The target is a phage gp6-like head-tail connector protein from Hyphomicrobiales, and the binder is a 66-residue miniprotein with three helices.

Target sequence: MPIVDLETVKKHLRVFHDDEDAEIGLYRDAAESIVTQHLDREVVAVGETPTVTDGIAATPAIVSAILLVTGDLYEVREPDPKATGDAVLPRAVRMLLAPWRVWRTVADDYVAPLP

Starting binder: DEDDEDYDEELEEELEPLESVIKILKEEGQSDALRELKEQAKIAAKNFPGYKRFYEQIIKIVEKFL

Folding the sequences together gives this model.
Amino acid sequence: MPIVDLETVKKHLRVFHDDEDAEIGLYRDAAESIVTQHLDREVVAVGETPTVTDGIAATPAIVSAILLVTGDLYEVREPDPKATGDAVLPRAVRMLLAPWRVWRTVADDYVAPLP
Amino acid sequence: DEDDEDYDEELEEELEPLESVIKILKEEGQSDALRELKEQAKIAAKNFPGYKRFYEQIIKIVEKFL
């Protein structure tokens, strides 16, 4: 289930045609997986209800992070040989996501450290 | 310079795509989401002191579009 609509992604990428929808969708799906894994919690689309205690509906910061990562993947869709770990989150994205990340060094019910 | 390492030229370059994202949210009529991001960034700046400068820049960017 997509967290971010393909149309929103395309607007971010400034793509106004449909010729790359399948590829852009794959980049979006990868970005969502990367962000969700980083947060270490269930993330559901805006307006949906999480199915677990430490789940979260996408916040504007989470949506922004997904778009940023999608943009990075789209820009290097033909990867440079020098690029390694191109799924690695940029520092700005990691900093953007930090308030919602679950740090599982304690209990499984650890809530994201948003005040 | 731990605080400066967390806010340097590389990070500033990454803010430009973030500003583009915020602009898209504004263009989609999501001003409430931008206000939420701003308020959450204020809280994050207090709770994550090493990221304070970063979140302050996010607030400034969001305010440009509110």

The site is mostly helical. Its nonpolar surface includes target Pro60, Ala61, Leu67, Leu68, Ala92, Met95, Leu96, Ala98, Pro99 and Trp100, while Lys11 and Arg91 supply positive charges. Each variant is compared with the working design, meaning the best so far. All structures and outcomes here are computed predictions rather than measurements, and real binding may differ.

## D6E/I43Y/F54I

Is complex formation favoured or disfavoured by D6E/I43Y/F54I? It is predicted to be strongly disfavoured, so the starting design stays. Binder Phe54 rests against target Ala92, Met95 and Leu96, whereas Ile54 meets Arg91 and Met95. Binder Leu11 also loses Ala92 and Met95, and binder Glu14 its hydrogen bond to Ala92. Glu6 and Tyr43 make no lasting contact, so the missing ring is the likeliest cause, though it is not tested alone.

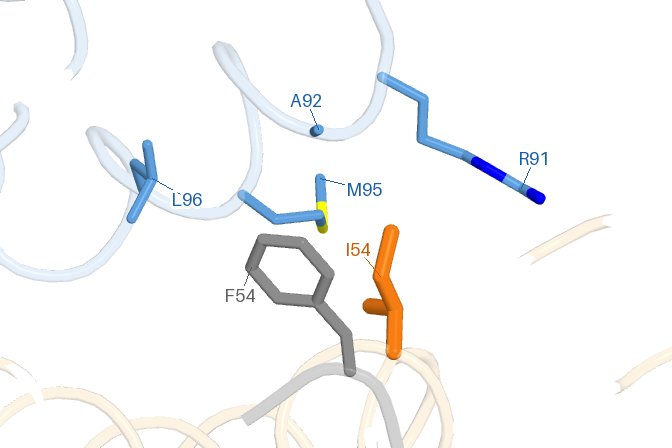
F54I is shown with target Arg91, Ala92, Met95 and Leu96, the old side chain gray, the new one orange and the target's residues blue. The close-ups each come from a single predicted structure, whose polar contacts are dashed; only those that persist from model to model count as bonds in the text.

## D3Y

Does binding rise after D3Y? No, predicted binding stays about flat, and the replacement is not adopted. Neither aspartate nor tyrosine at this loop position engages the target steadily. Binder Tyr55 loses its hydrogen bond to the backbone of target Leu96 at no evident cost.

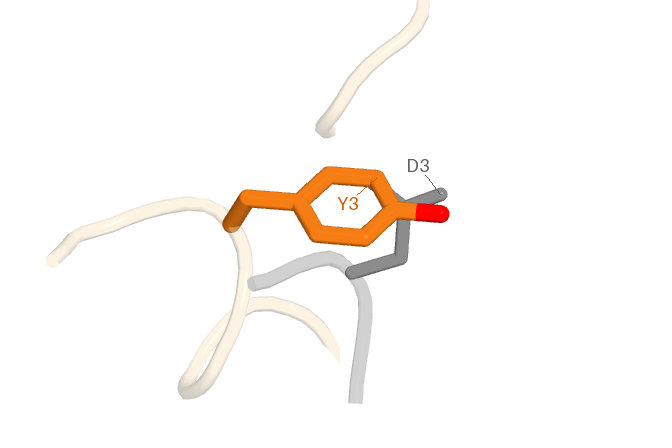
D3Y is shown with the old binder laid onto the new pose and no target residue near enough to draw.

## A33T

Does A33T favour binding or disfavour it? It disfavours binding in the prediction, so alanine stays. Both side chains, in the second helix, touch target Pro60, and binder Phe48 even gains target Trp103. Threonine generally suits helices less well than alanine, but the contacts themselves do not explain the decline.

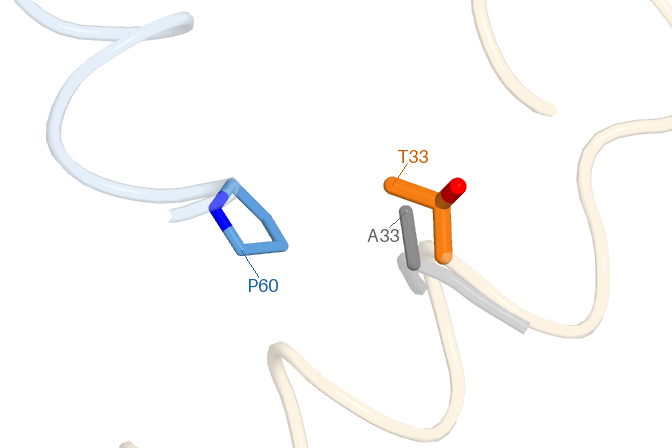
A33T is shown beside target Pro60.

## D6W/L18V/F48W

Is a colleague right to think that D6W/L18V/F48W binds more poorly than the working design? Yes, it is predicted to bind far more poorly and is discarded. In the first helix, Leu18 lies against target Leu68, which the shorter valine only grazes. In a loop, Phe48 covers target Ala98 and Pro99, while Trp48 retains only Pro99. Trp6 finds no stable partner, and binder Leu11 and Glu14 lose contacts around target Ala92. Poorer nonpolar fit plausibly outweighs a new salt bridge from Glu14 to target Arg91.

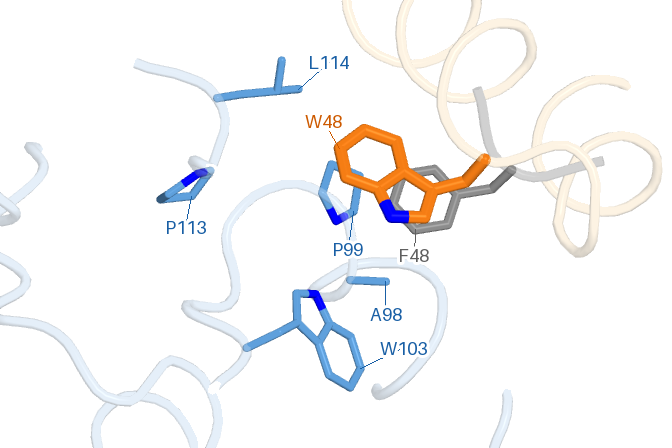
F48W is shown with target Ala98, Pro99, Trp103, Pro113 and Leu114.

## I24L

How does I24L compare with the working design? It probably outperforms it, and is carried forward. In the first helix, leucine sits against target Lys11 and His12 just as isoleucine does. With the partners unchanged, the gain may come from leucine's greater preference for helices or a subtly better fit.

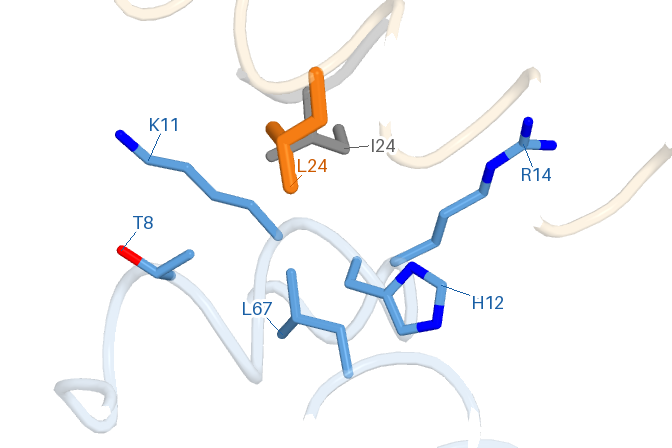
I24L is shown with target Thr8, Lys11, His12, Arg14 and Leu67.

## L25F/L37F/Q40N

Would you keep L25F/L37F/Q40N or drop it? Keep it: predicted binding improves, and all three replacements join I24L. In the first helix, Leu25 only brushes target Ser64, whereas Phe25 lies against Pro60 and Val63. In the second, Phe37 keeps leucine's contact with target Ala61 and adds Pro60 and Leu96, while Asn40 meets Trp100 as glutamine does. Binder Pro17 also gains target Leu68, and binder Leu18 gains Leu96. The rings seem to cover the nonpolar surface more fully, although no single replacement can take the credit.

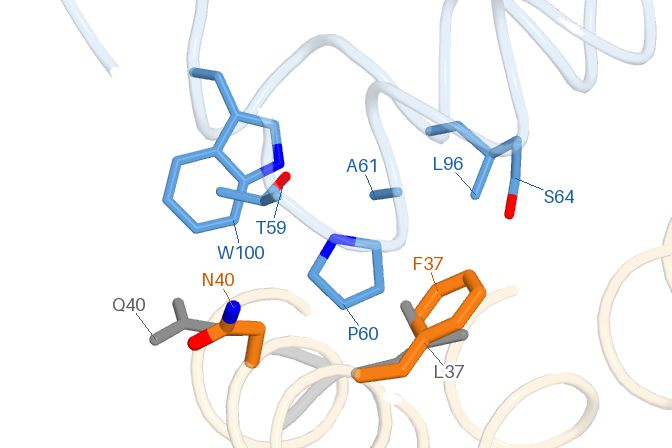
L37F and Q40N are shown with target Thr59, Pro60, Ala61, Ser64, Leu96 and Trp100.

## D6Q/E28W/F37K

Is complex formation favoured or disfavoured by D6Q/E28W/F37K? It is heavily disfavoured in the prediction, and the variant is rejected. No reliable pose emerges, so only the old contacts offer clues. Binder Asp6 only skims target Arg91, but Glu28 forms a salt bridge with target Lys11, and Phe37 covers target Pro60, Ala61 and Leu96. Putting a charged lysine on that nonpolar patch is one plausible cause.

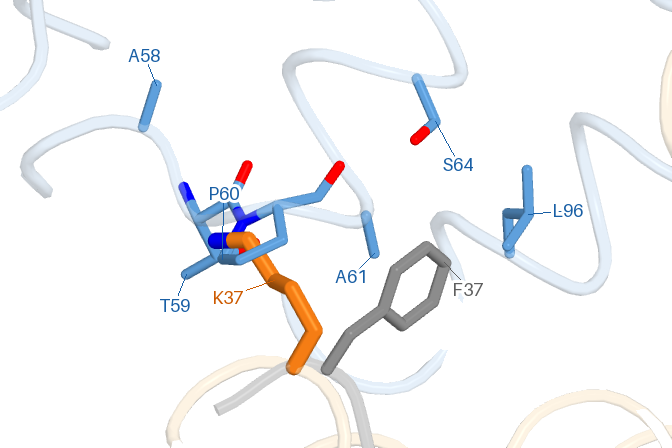
F37K is laid onto the earlier design's pose, near target Pro60, Ala61, Ser64 and Leu96.

## A33T on the current design

Does binding rise after A33T, now that other residues have changed? No, it is expected to stay roughly level, and alanine is retained. Ala33 now only grazes target Pro60. Threonine makes fuller contact, but binder Phe25 loses Pro60 and binder Pro17 loses target Leu68, so the effects may cancel. The same replacement can fare differently in a different setting.

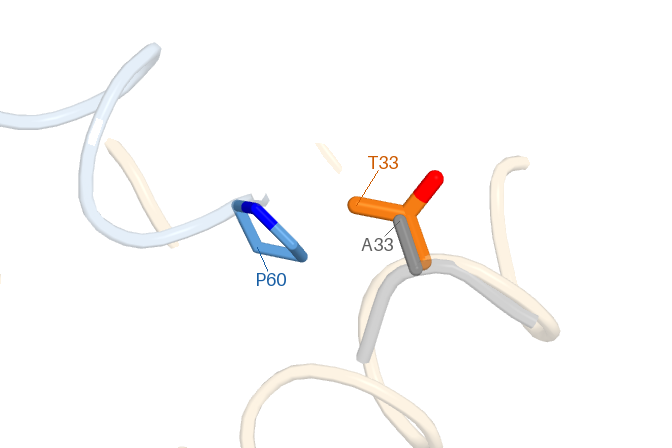
A33T is shown next to target Pro60.

## D4E/A44M/Y55N

Does D4E/A44M/Y55N favour binding or disfavour it? It disfavours modelled binding and is set aside. Position 4 stays free of the target, and Met44 touches target Pro99 as alanine does. In the third helix, however, Tyr55 leans on Pro99 and hydrogen-bonds to the backbone of target Met95, and the shorter asparagine does neither. The pose shifts, and binder Asp8 loses its salt bridge to target Arg91. Losing the tyrosine is the leading suspect.

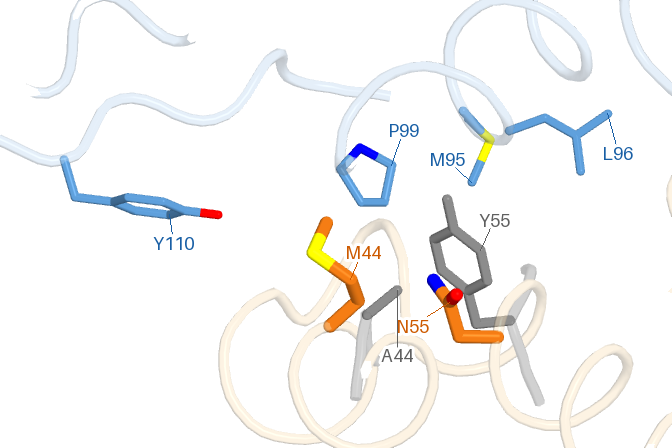
Y55N and A44M are shown with target Met95, Leu96, Pro99 and Tyr110.

## V21W/F37I/F48V

A colleague expects V21W/F37I/F48V to bind more poorly than the working design; do you agree? Yes, predicted binding is much poorer, and the variant is dropped. The binder cannot be placed with confidence. Tryptophan may be too bulky where Val21, in the first helix, meets target Ser64 and Leu67. The other replacements remove rings that cover target Pro60 and Pro99, so any of the three could contribute.

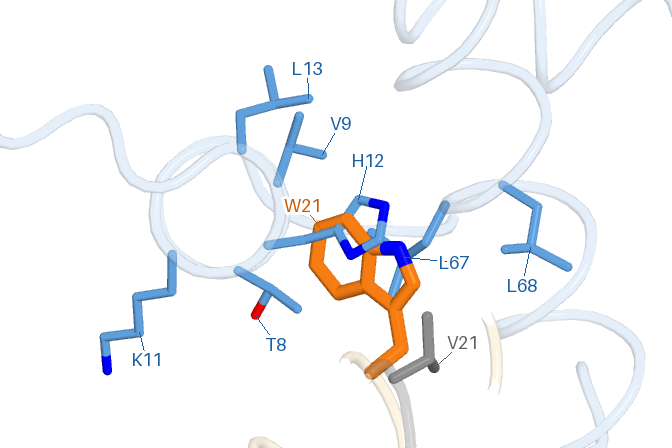
V21W is laid onto the earlier design's pose, near target Lys11, His12, Leu67 and Leu68.

## Y51A

How does Y51A affect the binder? It probably underperforms the working design, so tyrosine stays. From its loop, Tyr51 lies across target Met95 and Ala98, whereas alanine hardly reaches Met95. Binder Tyr55 gains nonpolar contact with Met95, while binder Leu24 loses target Lys11. This lone replacement suggests that the large side chain supplies useful coverage.

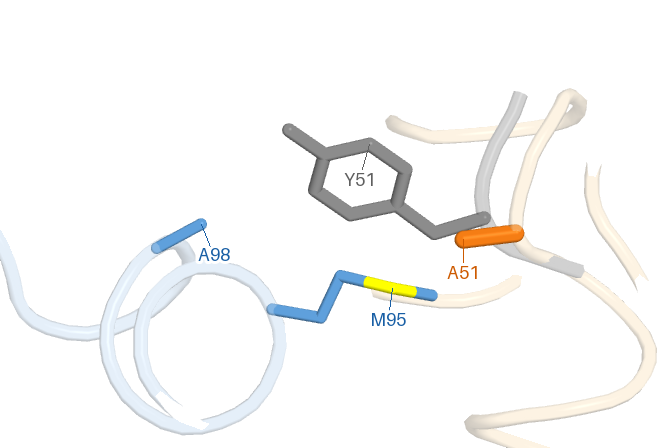
Y51A is shown with target Met95 and Ala98.

## V21L/N40T/F54L

Would you keep V21L/N40T/F54L or drop it? Drop it: computed binding suffers greatly. The replacements alter the side chains facing target Ser64 and Leu67, Trp100, and the patch of Ala92, Met95 and Leu96, respectively. No trustworthy pose remains to show new contacts. Crowding at 21 or loss of the ring at 54 could matter, even though both positions stay nonpolar.

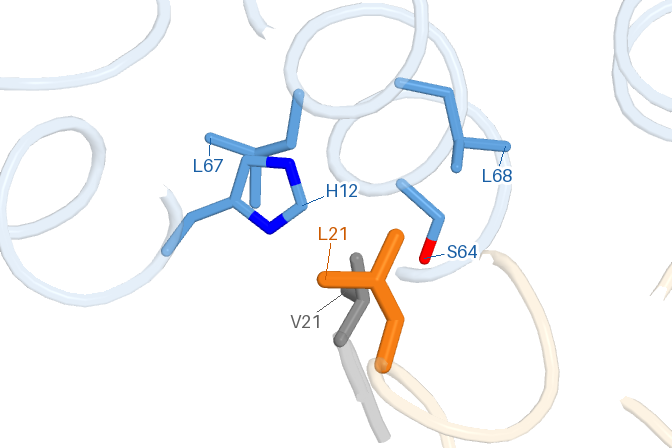
V21L is shown with target His12, Ser64, Leu67 and Leu68.

## E28M

Is complex formation favoured or disfavoured by E28M? Neither: it is predicted to be about the same, and glutamate stays. This first-helix position trades a salt bridge with target Lys11 for side-chain packing against Thr8 and Lys11. The charge pair appears replaceable, perhaps because methionine can lie along the lysine's hydrocarbon stem.

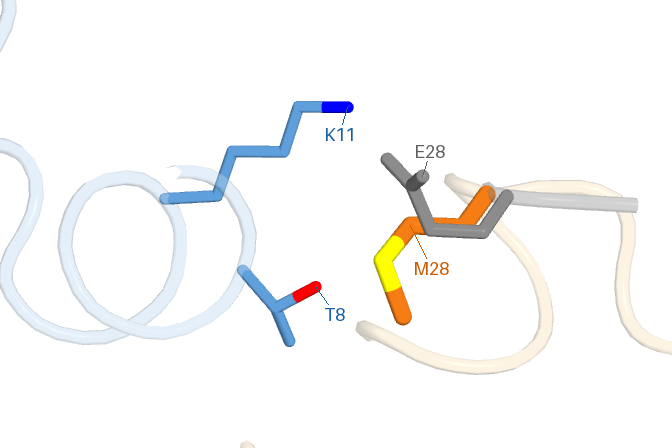
E28M is shown with target Thr8 and Lys11.

## E14R/Y51I/F54W

Does binding rise after E14R/Y51I/F54W? No, it is predicted to fall, and the working design stands. In the first helix, Glu14 hydrogen-bonds to the backbone of target Ala92. Arginine, a donor rather than an acceptor, touches target Leu68 instead. Ile51 keeps target Met95 but exchanges Ala98 for Pro99, and Trp54 retains phenylalanine's partners. The pose moves, taking binder Asp8 and Leu11 off target Arg91. Reversing a charge near that arginine may contribute, but its effect is not isolated.

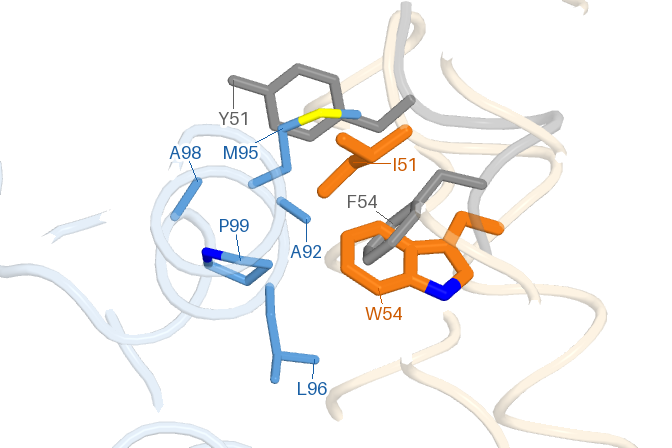
F54W and Y51I are shown with target Ala92, Met95, Leu96, Ala98 and Pro99.

## K42I

Does K42I favour binding or disfavour it? Neither, the prediction suggests, so lysine remains. This second-helix position has no persistent target contact with either side chain, which probably explains the indifference.

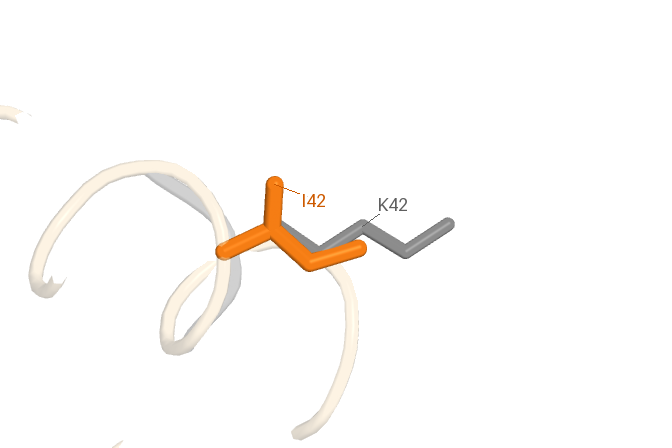
K42I is shown with no target residue close enough to draw.

## D4N/V21A/F54D

Is it true, as a colleague thinks, that D4N/V21A/F54D weakens binding? Yes, modelled binding is weaker, and the variant is not kept. Position 4 remains unengaged, and Ala21 preserves valine's contacts with target Ser64 and Leu67. Asp54 keeps target Met95 and forms a salt bridge with Arg91, but gives up Ala92 and Leu96. Binder Asp8 and Leu11 both lose Arg91. The new charge pair seems a poor trade, though the alanine may share the blame.

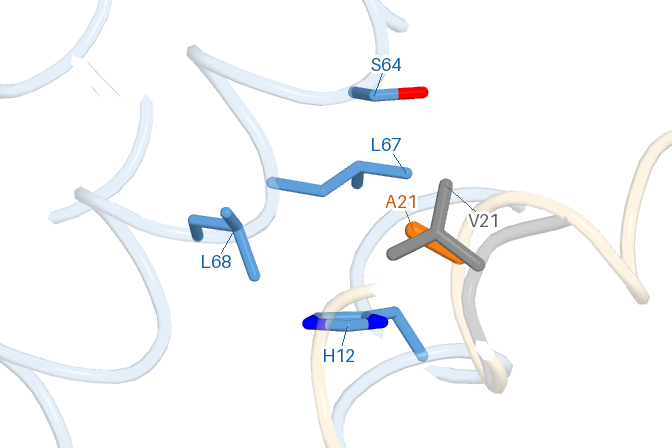
V21A is shown with target His12, Ser64, Leu67 and Leu68.

## E2N

How does E2N measure up against the working design? It probably matches it, and is not taken up. Neither glutamate nor asparagine in this terminal loop holds on to the target, so the lost charge appears unimportant.

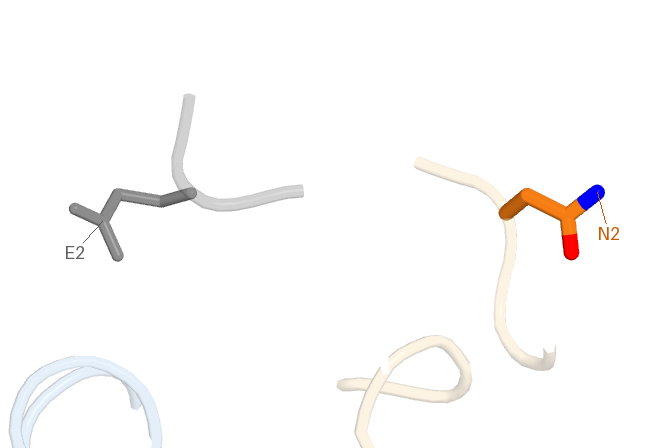
E2N is shown with the old binder laid onto the new pose and no target residue within drawing range.

## P17Y

Would you keep P17Y or drop it? Drop it: expected binding suffers badly. Pro17, in the first helix, nestles against target Leu68, while the tyrosine variant has no dependable pose. The large ring may not fit, or proline may shape the helix in a way the interface needs.

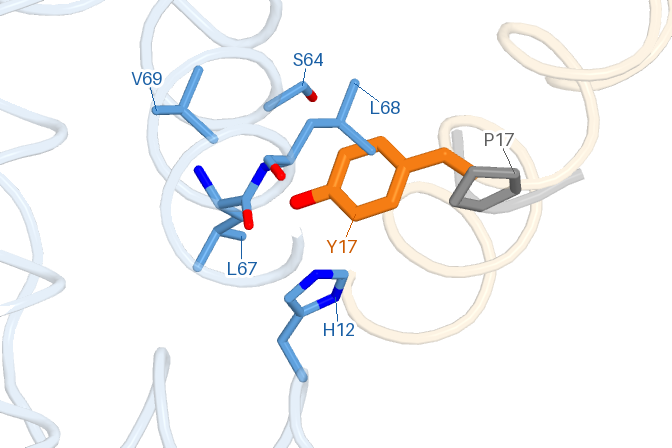
P17Y is laid onto the earlier design's pose, near target His12, Ser64, Leu67, Leu68 and Val69.

## The resulting design

The best design overall carries I24L/L25F/L37F/Q40N. It is predicted to be far better than the start, with a confidently modelled interface.

Final binder: DEDDEDYDEELEEELEPLESVIKLFKEEGQSDALREFKENAKIAAKNFPGYKRFYEQIIKIVEKFL

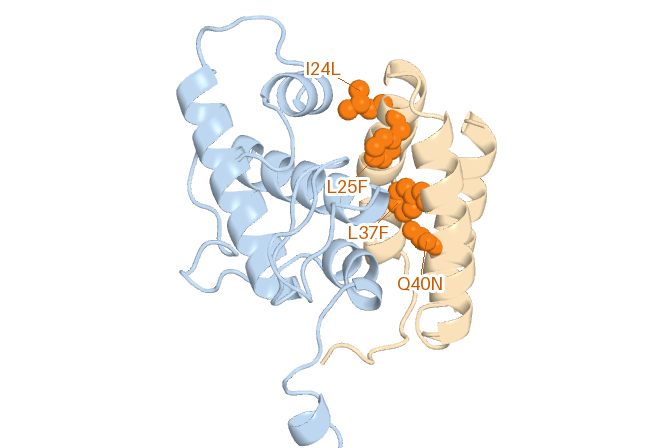
The whole final complex shows the target in pale blue and the binder in pale orange, with side chains that differ from the start as orange spheres.

The predictions favour broad, closely fitted nonpolar coverage of this target. Binder Phe25 and Phe37, introduced together with Asn40, cover the region around target Pro60. Binder Phe48, Tyr51, Phe54 and Tyr55 lay aromatic side chains along the stretch from target Ala92 to Pro99, although only Tyr51 is tested alone. In the binder's first helix, the favoured residues are proline at 17, leucine at 18 and 24, and a compact valine at 21. Binder Asp8, Leu11 and Glu14 hold the region around target Arg91 and Ala92, and several poorer variants lose those contacts.

Binder positions 2, 3 and 42 tolerate the replacements tried, and 28 accepts glutamate or methionine. The predictions argue against tyrosine at 17 and alanine at 51. Less directly, through combined replacements, they also argue against enlarging 21, reversing the charge at 14, or exchanging the interface's aromatic rings for smaller or charged side chains.